Shaping a nanobody against archaeal ribosomal protein uS19

A binder for the archaeal small ribosomal subunit protein uS19 faced a surface of mixed chemistry. At the site in question, methionine, valine and aromatic side chains lay among glutamines, a glutamate and arginines. Covering oily groups is generally favorable, but covering polar ones costs them their water unless the binder supplies a new partner.

The binder was a 124-residue nanobody. None of these designs was made or assayed, so every structure and outcome here is a computed prediction. Residues are numbered sequentially along each chain, without an antibody numbering scheme.

Target: MVERIAFKGMLPAEAAGIDAAQYSKLIKSRQRRWLKRNSLQLRELNEKIEHAKASGSTSPIKTRTREALIMPSWVGLSFDIYNGKEYQHVEIQPAMLGHRLGEFVYSTRRVQHSAPGIKATRGSKFLSQK

Starting nanobody: QVQLQESGGGLVQAGGSLRLSCAASEHISSFWLLGWFRQAPGKEREFVAAILADVTPTYYADSVKGRFTISRDNAKRTQYLQMSSLKPEDTAVYYCAAKEEPGVSFNPEDYDYWGQGTQVTVSS

Folding the sequences together gives this model.
């Protein structure tokens, strides 16, 4: 048995068993607002998940919604998540709660502003603290 | 300060195996993503492999898939790169790296901490 804390002080089995209402109280307010604003995308994704479960399919659930907040009911399911070029396979684990799908796939898009117009200012301050 | 130290490099014949280690001064759970990069003379540093610090997904460059395996032992604050079926083109300085912020990246600029590098030389 894994003894490591998975989410908000809970062990993996505990974290996987929390319901949506409990989860809503534990996530950040920004994440709660996202859930409200994106209920249509979540509904469509949840329909895919329910269809896969009802059909007994072992095929990964395909989605392009990288910003989707990972829900407790998804733990144990496999997803193929589009990264802008291809689908990447991810099996949902309890320690992924509180995070979004896109945090577990690489991105082929670089932020154009990663060019270092202000690197020295930020890096100098940040380095002295680390 | 976070410090990373590679070990296990050396000279090996083509077809051989080698295991690199990277010890961290911080607990692995302080990071989001652990990675290995390599740099051959006259070339840019390129992605080799990465592993999430607290969950199981791993990622590999196409050139090493099926031959290299990244792993970690969080209790020992160490990540590993097991290299098999080595080829002369795998010759490079190998660097371990760690990324604090969520997200998976193959871009060296997105990693916050770096080791000093260990030389791997594969002779034909």
């Amino acid at each position: 048995m894994v003894e490591r804390i998975a989410f908000k002080g809970m062990l993996p089995a505990e974290a996987a068993g929390i319901d949506a209402a409990q989860y809503s109280k534990l996530i950040k307010s920004r994440q709660r607002r996202w859930l409200k604003r994106n209920s249509l995308q979540l509904r469509e994704l949840n329909e895919k998940i329910e269809h896969a479960k009802a059909s007994g399919s072992t095929s990964p659930i395909k989605t392009r919604t990288r910003e989707a907040l990972i829900m407790p009911s998804w733990v144990g399911l496999s997803f193929d998540i589009y990264n802008g070029k291809e689908y990447q396979h991810v099996e949902i684990q309890p320690a992924m709660l509180g995070h979004r799908l896109g945090e577990f796939v690489y991105s082929t898009r670089r932020v154009q502003h990663s060019a270092p117009g202000i690197k020295a200012t930020r890096g100098s301050k940040f380095l002295s603290q680390k | 300060q976070v410090q990373l130290q590679e070990s296990g490099g050396g000279l090996v014949q083509a077809g051989g195996s080698l295991r690199l280690s990277c010890a961290a001064s911080e607990h692995i759970s302080s990071f989001w993503l652990l990675g290995w990069f390599r740099q051959a003379p006259g070339k840019e540093r390129e992605f080799v492999a990465a592993i999430l610090a607290d969950v199981t997904p791993t990622y590999y460059a196409d050139s090493v898939k099926g031959r290299f395996t990244i792993s970690r032992d969080n209790a020992k604050r160490t990540q590993y790169l097991q290299m098999s079926s080595l080829k002369p083109e795998d010759t490079a300085v190998y660097y371990c790296a760690a990324k604090e912020e969520p997200g998976v990246s193959f871009n060296p600029e997105d990693y916050d901490y770096w080791g000093q590098g260990t030389q791997v030389t594969v002779s034909s």

At the start, all three of the nanobody's binding loops met the target. Trp32 in CDR1, Leu52 and Val55 in CDR2, and Val104 in CDR3 gathered around the target's Phe104, while the binder's Phe106 lay against the target's Tyr106. In each round, a script made substitutions in the parent, the best design up to that point.

Round 1 changed threonine 56 to phenylalanine and tyrosine 59 to arginine, both in CDR2. The variant was predicted to be a far worse binder than the parent. Thr56 had hydrogen-bonded to the target's Gln93 through both backbone and side chain, and Tyr59 to the backbone of the target's Phe104. The variant could not be placed reliably, and either substitution might have disrupted those polar contacts.

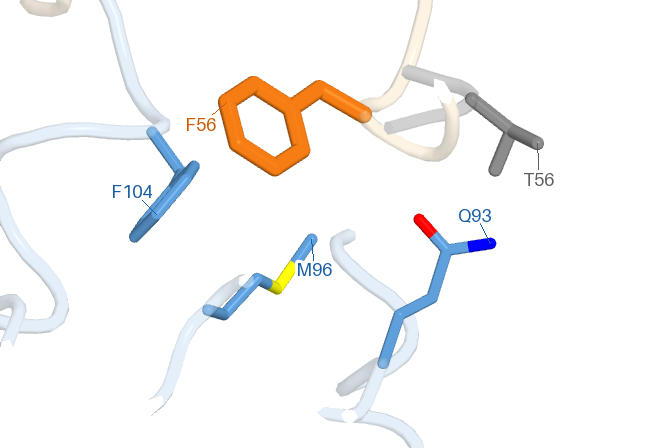
Threonine 56 to phenylalanine, overlaid on the parent's pose near Gln93, Met96 and Phe104, with the old side chain gray, the new one orange and target residues blue. These views use one predicted model apiece and draw its polar contacts as dashes; the text follows the consensus of the predictions, so the two can differ.

Round 2 changed aspartate 54 to leucine in CDR2 and phenylalanine 106 to tryptophan in CDR3. The pair was roughly neutral for predicted binding, and the parent stayed. The pose shifted, and where Asp54 had formed a salt bridge with the target's Arg4, leucine only grazed the target's Ala95. Tryptophan kept the contact with the target's Tyr106. Either the salt bridge was worth little or something else made up for it.

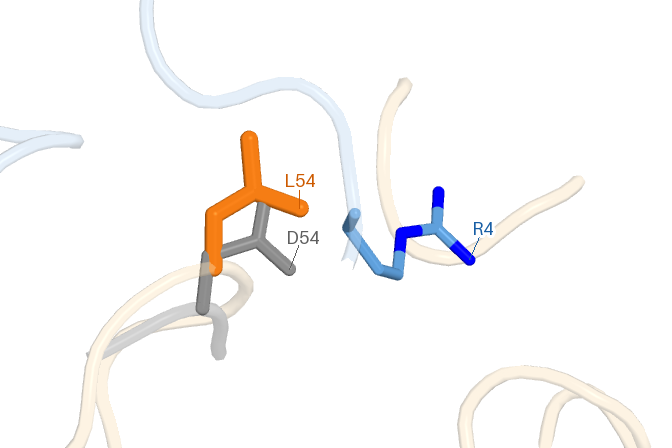
Aspartate 54 to leucine, with the target's Arg4.

Round 3 changed alanine 53 to glycine and threonine 56 to isoleucine in CDR2. Together they produced a large loss in modelled binding. Ala53 had made no steady contact, Thr56 had held the target's Gln93, and the variant had no dependable position. Isoleucine branches like threonine but lacks its hydroxyl, while glycine can loosen a loop, so both were plausible causes.

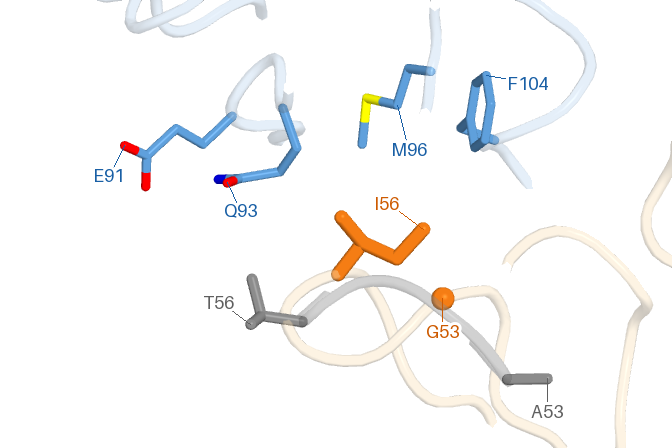
Threonine 56 to isoleucine and alanine 53 to glycine, with the target's Glu91, Gln93, Met96 and Phe104.

Round 4 changed tyrosine 59 to histidine in CDR2. Predicted binding was better, and this variant became the parent. In a shifted pose, histidine kept the hydrogen bond to the backbone of the target's Phe104, added one to its Gln88 and rested against its Val105. A compact ring with two nitrogens seemed well suited to sit between these polar partners.

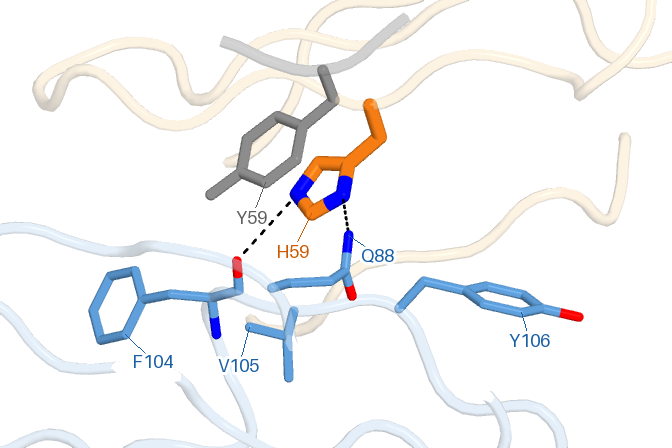
Tyrosine 59 to histidine, with the target's Gln88, Phe104, Val105 and Tyr106.

Round 5 changed aspartate 54 to serine in CDR2, along with aspartate 112 to leucine and tyrosine 113 to isoleucine in CDR3. Predicted affinity fell sharply. In the new parent, Asp54 only brushed the target's Ala95, Asp112 had no steady partner, and Tyr113 lay against the target's Gly123. Such light contacts did little to explain why the variant lacked a credible pose, and the shape of CDR3 may have suffered.

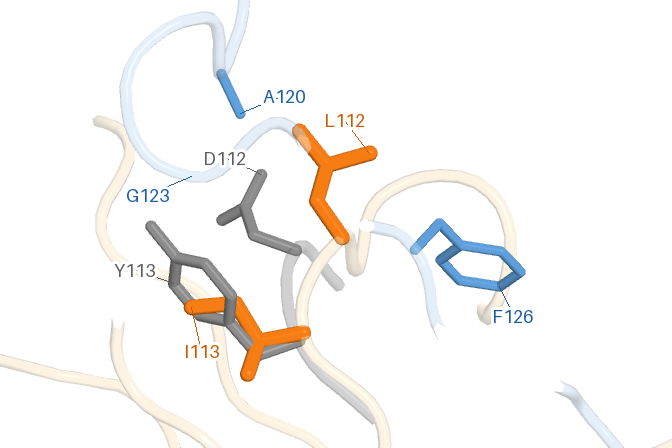
Tyrosine 113 to isoleucine and aspartate 112 to leucine, overlaid on the parent's pose near the target's Ala120, Gly123 and Phe126.

Round 6 changed tryptophan 32 to methionine in CDR1, proline 57 to phenylalanine in CDR2 and glycine 103 to tyrosine in CDR3. The result was expected to be a much poorer binder, and its placement was uncertain. Trp32 had covered the target's His99, Glu103 and Phe104, Pro57 had met its Val90 and Met96, and Gly103 had skimmed its Glu103. Losing the broad indole ring or crowding either small position could have been responsible.

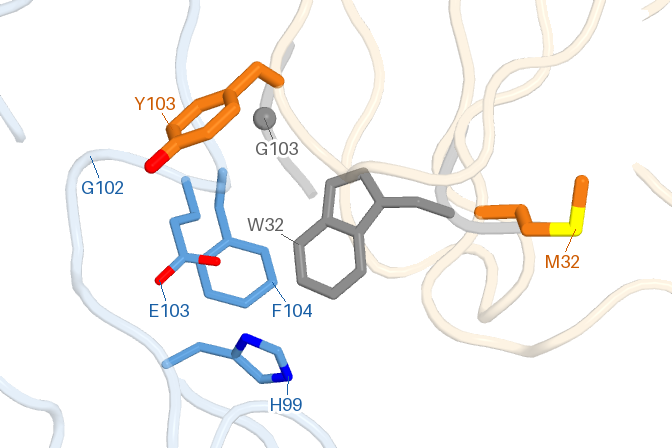
Glycine 103 to tyrosine and tryptophan 32 to methionine, overlaid on the parent's pose near the target's His99, Glu103 and Phe104.

Round 7 changed valine 55 to leucine in CDR2, with glycine 103 to methionine and valine 104 to histidine in CDR3. This was a major setback for predicted binding. Val55 had nestled among the target's Gln93, Ala95, Met96 and Phe104, and Val104 against its Phe104, Val105 and Tyr106. Every replacement was larger, so crowding may explain why no convincing complex emerged.

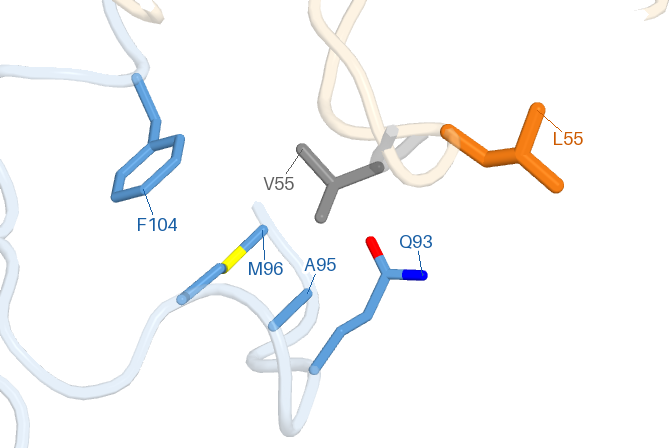
Valine 55 to leucine, overlaid on the parent's pose near the target's Gln93, Ala95, Met96 and Phe104.

Round 8 changed valine 104 to isoleucine in CDR3. It produced a large loss in computed binding. Valine had fitted against the target's Phe104, Val105 and Tyr106, whereas the isoleucine variant could not be positioned with confidence. Isoleucine is also oily and branched, with just one more carbon, which suggested very little spare room.

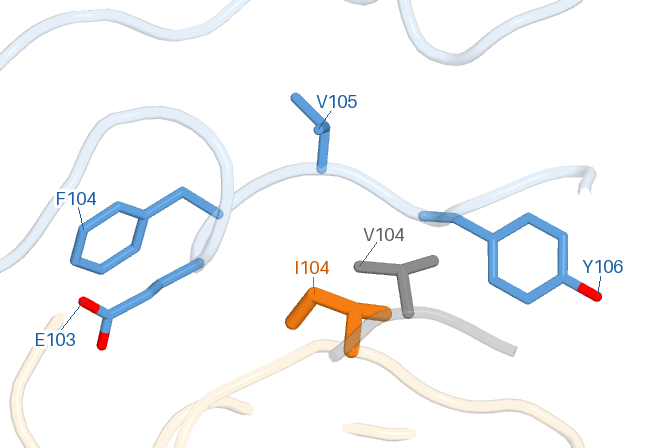
Valine 104 to isoleucine, with the target's Glu103, Phe104, Val105 and Tyr106.

Round 9 changed tryptophan 32 to asparagine in CDR1, plus valine 55 to histidine and histidine 59 to phenylalanine in CDR2. Modelled binding was far worse, with no reliable pose. Two largely nonpolar contacts with the target's Phe104 had been given to polar side chains, and phenylalanine could not make the hydrogen bonds of His59. Any of these mismatches might have been enough.

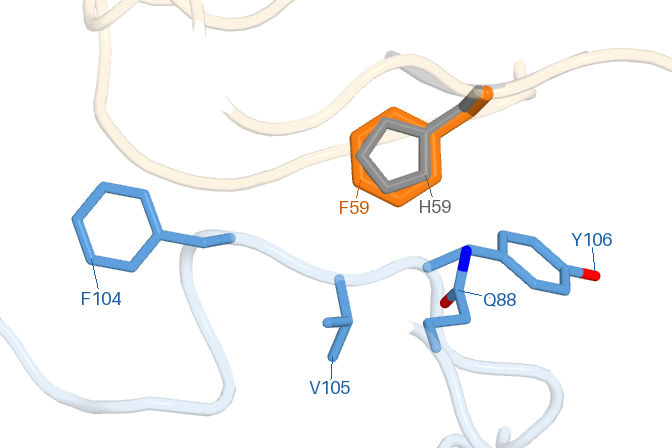
Histidine 59 to phenylalanine, overlaid on the parent's pose near the target's Gln88, Phe104, Val105 and Tyr106.

Round 10 changed histidine 59 to lysine in CDR2 and phenylalanine 106 to leucine in CDR3. Expected affinity dropped steeply, and the binding position became unclear. Flexible lysine may have been a poor stand-in for the ring that linked the target's Gln88 and Phe104. Leucine also offered no aromatic face to the target's Tyr106, and the two effects could not be separated.

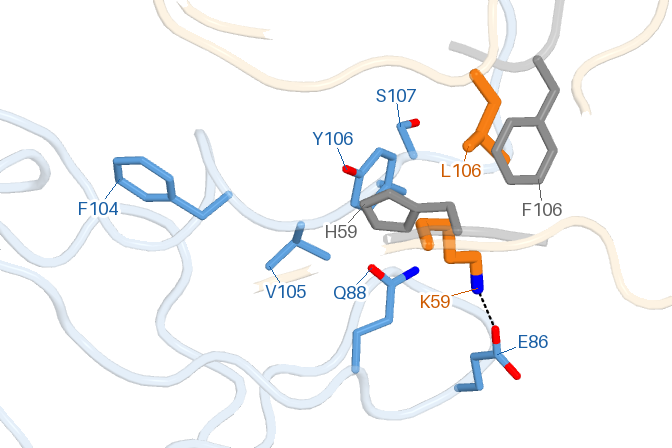
Histidine 59 to lysine and phenylalanine 106 to leucine, with the target's Gln88, Phe104, Val105 and Tyr106.

Round 11 changed glycine 103 to glutamate and phenylalanine 106 to tyrosine in CDR3. The variant was predicted to bind much less well than the parent and had no trustworthy pose. Gly103 had sat beside the target's Glu103, so a glutamate risked charge repulsion. Tyrosine and methionine there had also accompanied large losses, hinting at a need for glycine's small size or flexibility, though the hydroxyl added near the target's Tyr106 could have contributed.

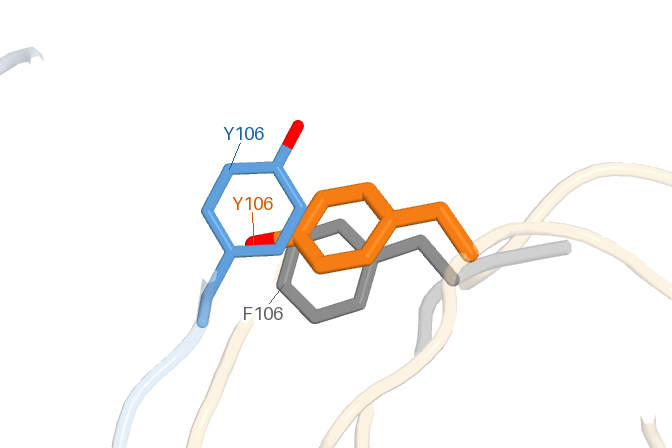
Phenylalanine 106 to tyrosine, overlaid on the parent's pose beside the target's Tyr106.

Round 12 changed proline 102 to valine and tyrosine 113 to methionine in CDR3. The pair was a severe setback for modelled binding, leaving the pose unresolved. Pro102 had only skimmed the target's His99 and Glu103, and Tyr113 had met its Gly123. These contacts offered no clear explanation, although Tyr113 had also been replaced in round 5.

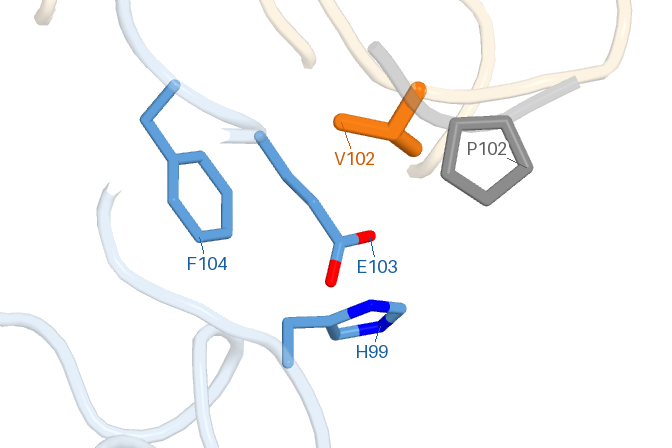
Proline 102 to valine, overlaid on the parent's pose near the target's His99, Glu103 and Phe104.

Round 13 changed aspartate 54 to glutamate in CDR2. It produced a gain in predicted binding and was carried forward. Aspartate had been making only faint contact with the target's Ala95, while the longer glutamate, in a shifted pose, formed a salt bridge with its Arg4. The extra reach may have helped, but so may the repositioning.

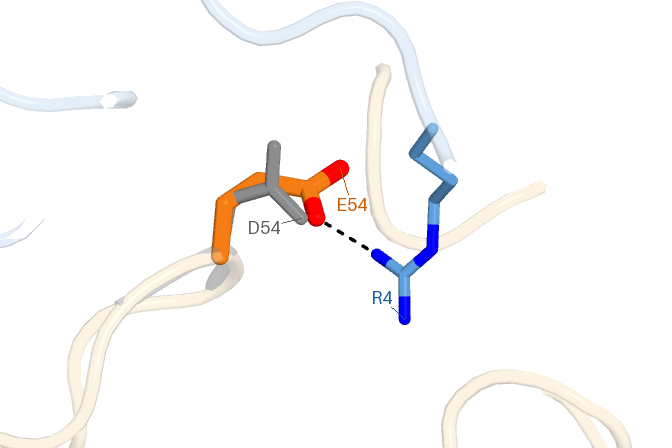
Aspartate 54 to glutamate, with the target's Arg4.

Round 14 changed proline 57 to arginine in CDR2, with proline 102 to serine and asparagine 107 to phenylalanine in CDR3. Computed binding was better, and all three were kept. Where Pro57 had touched the target's Met96, arginine lay against its Phe104 and hydrogen-bonded to the backbone at His89 and Phe104. Ser102 turned a glancing contact with the target's Glu103 into a hydrogen bond, and Phe107 reached its Arg110, where asparagine had lacked a steady partner.

As the pose moved, the binder's Val55 and the side chain of its Thr56 lost their contacts with the target's Gln93. The new interactions apparently outweighed this, though no single substitution could be credited.

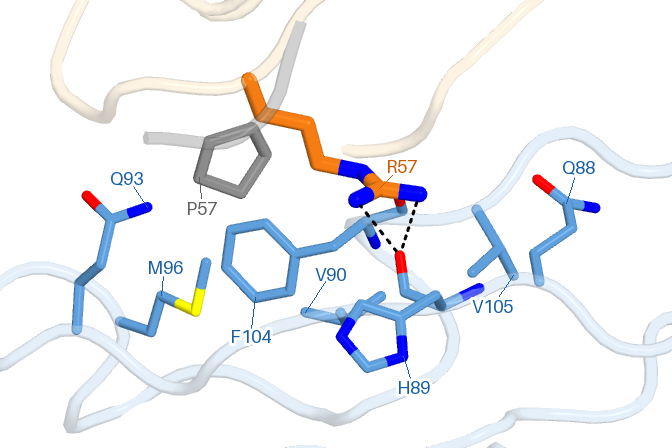
Proline 57 to arginine, with the target's Gln88, His89, Val90, Gln93, Met96, Phe104 and Val105.

Round 15 changed threonine 56 to asparagine in CDR2, with phenylalanine 107 to glutamate and tyrosine 111 to glycine in CDR3. Predicted affinity fell a long way, and no dependable complex was found. Thr56 had retained a backbone hydrogen bond to the target's Gln93, Phe107 had met its Arg110, and Tyr111 had brushed its Arg122. Offering a negative charge near an arginine did not rescue a variant that had given up two aromatic rings and may have had reshaped loops.

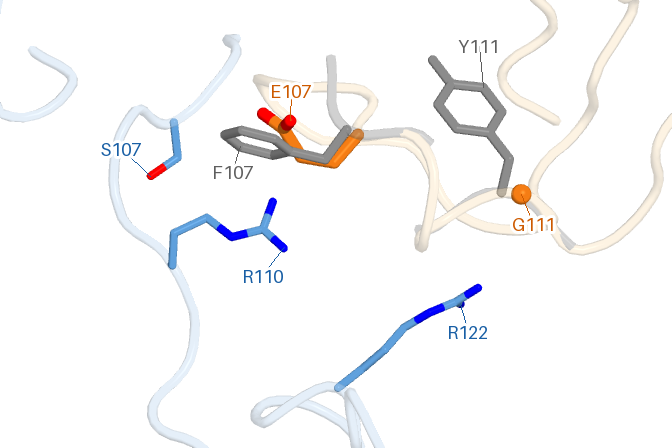
Phenylalanine 107 to glutamate and tyrosine 111 to glycine, overlaid on the parent's pose near the target's Ser107, Arg110 and Arg122.

Round 16 changed glutamate 54 to arginine in CDR2 and glutamate 100 to arginine in CDR3. The variant was predicted to be a better binder and became the parent. The pose shifted, the salt bridge to the target's Arg4 disappeared, and Arg54 only grazed its Ala95. Position 100 had no steady contact before or after. The contacts did not explain the gain, but it indicated that the salt bridge was dispensable.

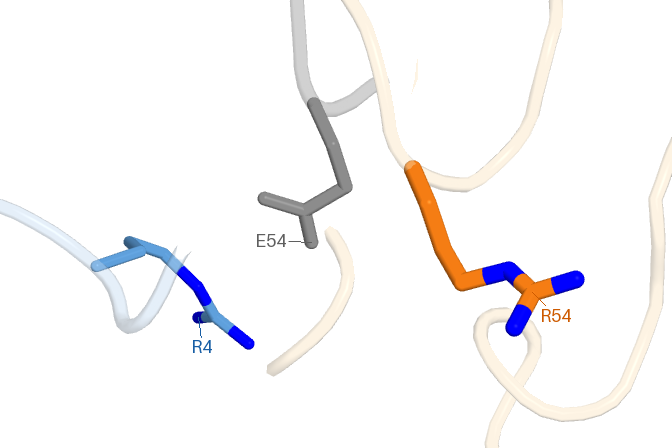
Glutamate 54 to arginine, with the target's Arg4.

Round 17 changed valine 104 to threonine in CDR3. It was a large setback for predicted binding. Threonine still met the target's Val105 and Tyr106 and gained a hydrogen bond to the backbone of its Glu103, but lost contact with its Phe104. Taken with the isoleucine result, this suggested that the position needed both valine's size and its nonpolar surface.

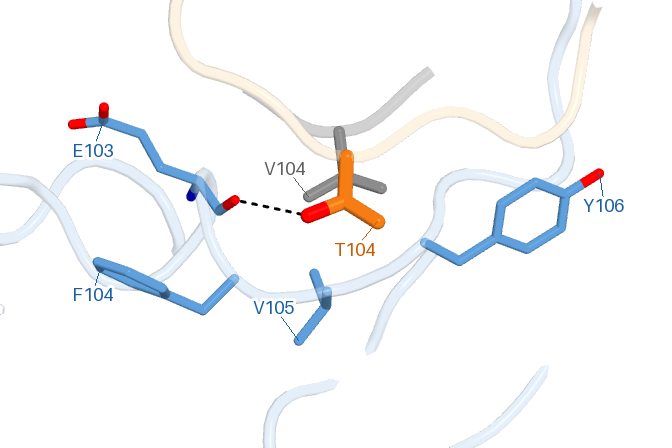
Valine 104 to threonine, with the target's Glu103, Phe104, Val105 and Tyr106.

The best design was therefore the round 16 variant, which had a confidently modelled interface and was predicted to bind far better than the start. It carried Arg54, Arg57, His59, Arg100, Ser102 and Phe107. Of these, only Arg57 and Ser102 were among its main contacts, so some earlier interactions may not have survived the shifts in pose.

Final nanobody: QVQLQESGGGLVQAGGSLRLSCAASEHISSFWLLGWFRQAPGKEREFVAAILARVTRTHYADSVKGRFTISRDNAKRTQYLQMSSLKPEDTAVYYCAAKRESGVSFFPEDYDYWGQGTQVTVSS

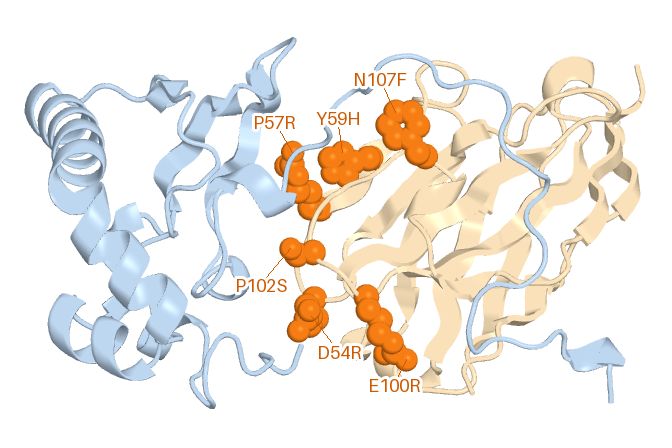
The final complex, with the target pale blue, the binder pale orange and side chains that differ from the start as orange spheres.

Overall, the predictions favored a close nonpolar fit around the target's Phe104, supplied by the binder's Trp32, Leu52, Val55 and Val104, with an aromatic ring at binder position 106 against the target's Tyr106. Around that core they favored hydrogen bonds: Arg57 to the target's backbone at His89 and Phe104, Ser102 to its Glu103, and the backbone of Thr56 to its Gln93. Histidine was preferred to tyrosine at binder position 59, while position 54 did not need a negative charge.

The clearest thing to avoid was a larger or more polar side chain at binder position 104. Replacing the binder's Trp32, Val55, Thr56, Gly103 or Tyr113 also went with large predicted losses, although each was only ever changed alongside other residues.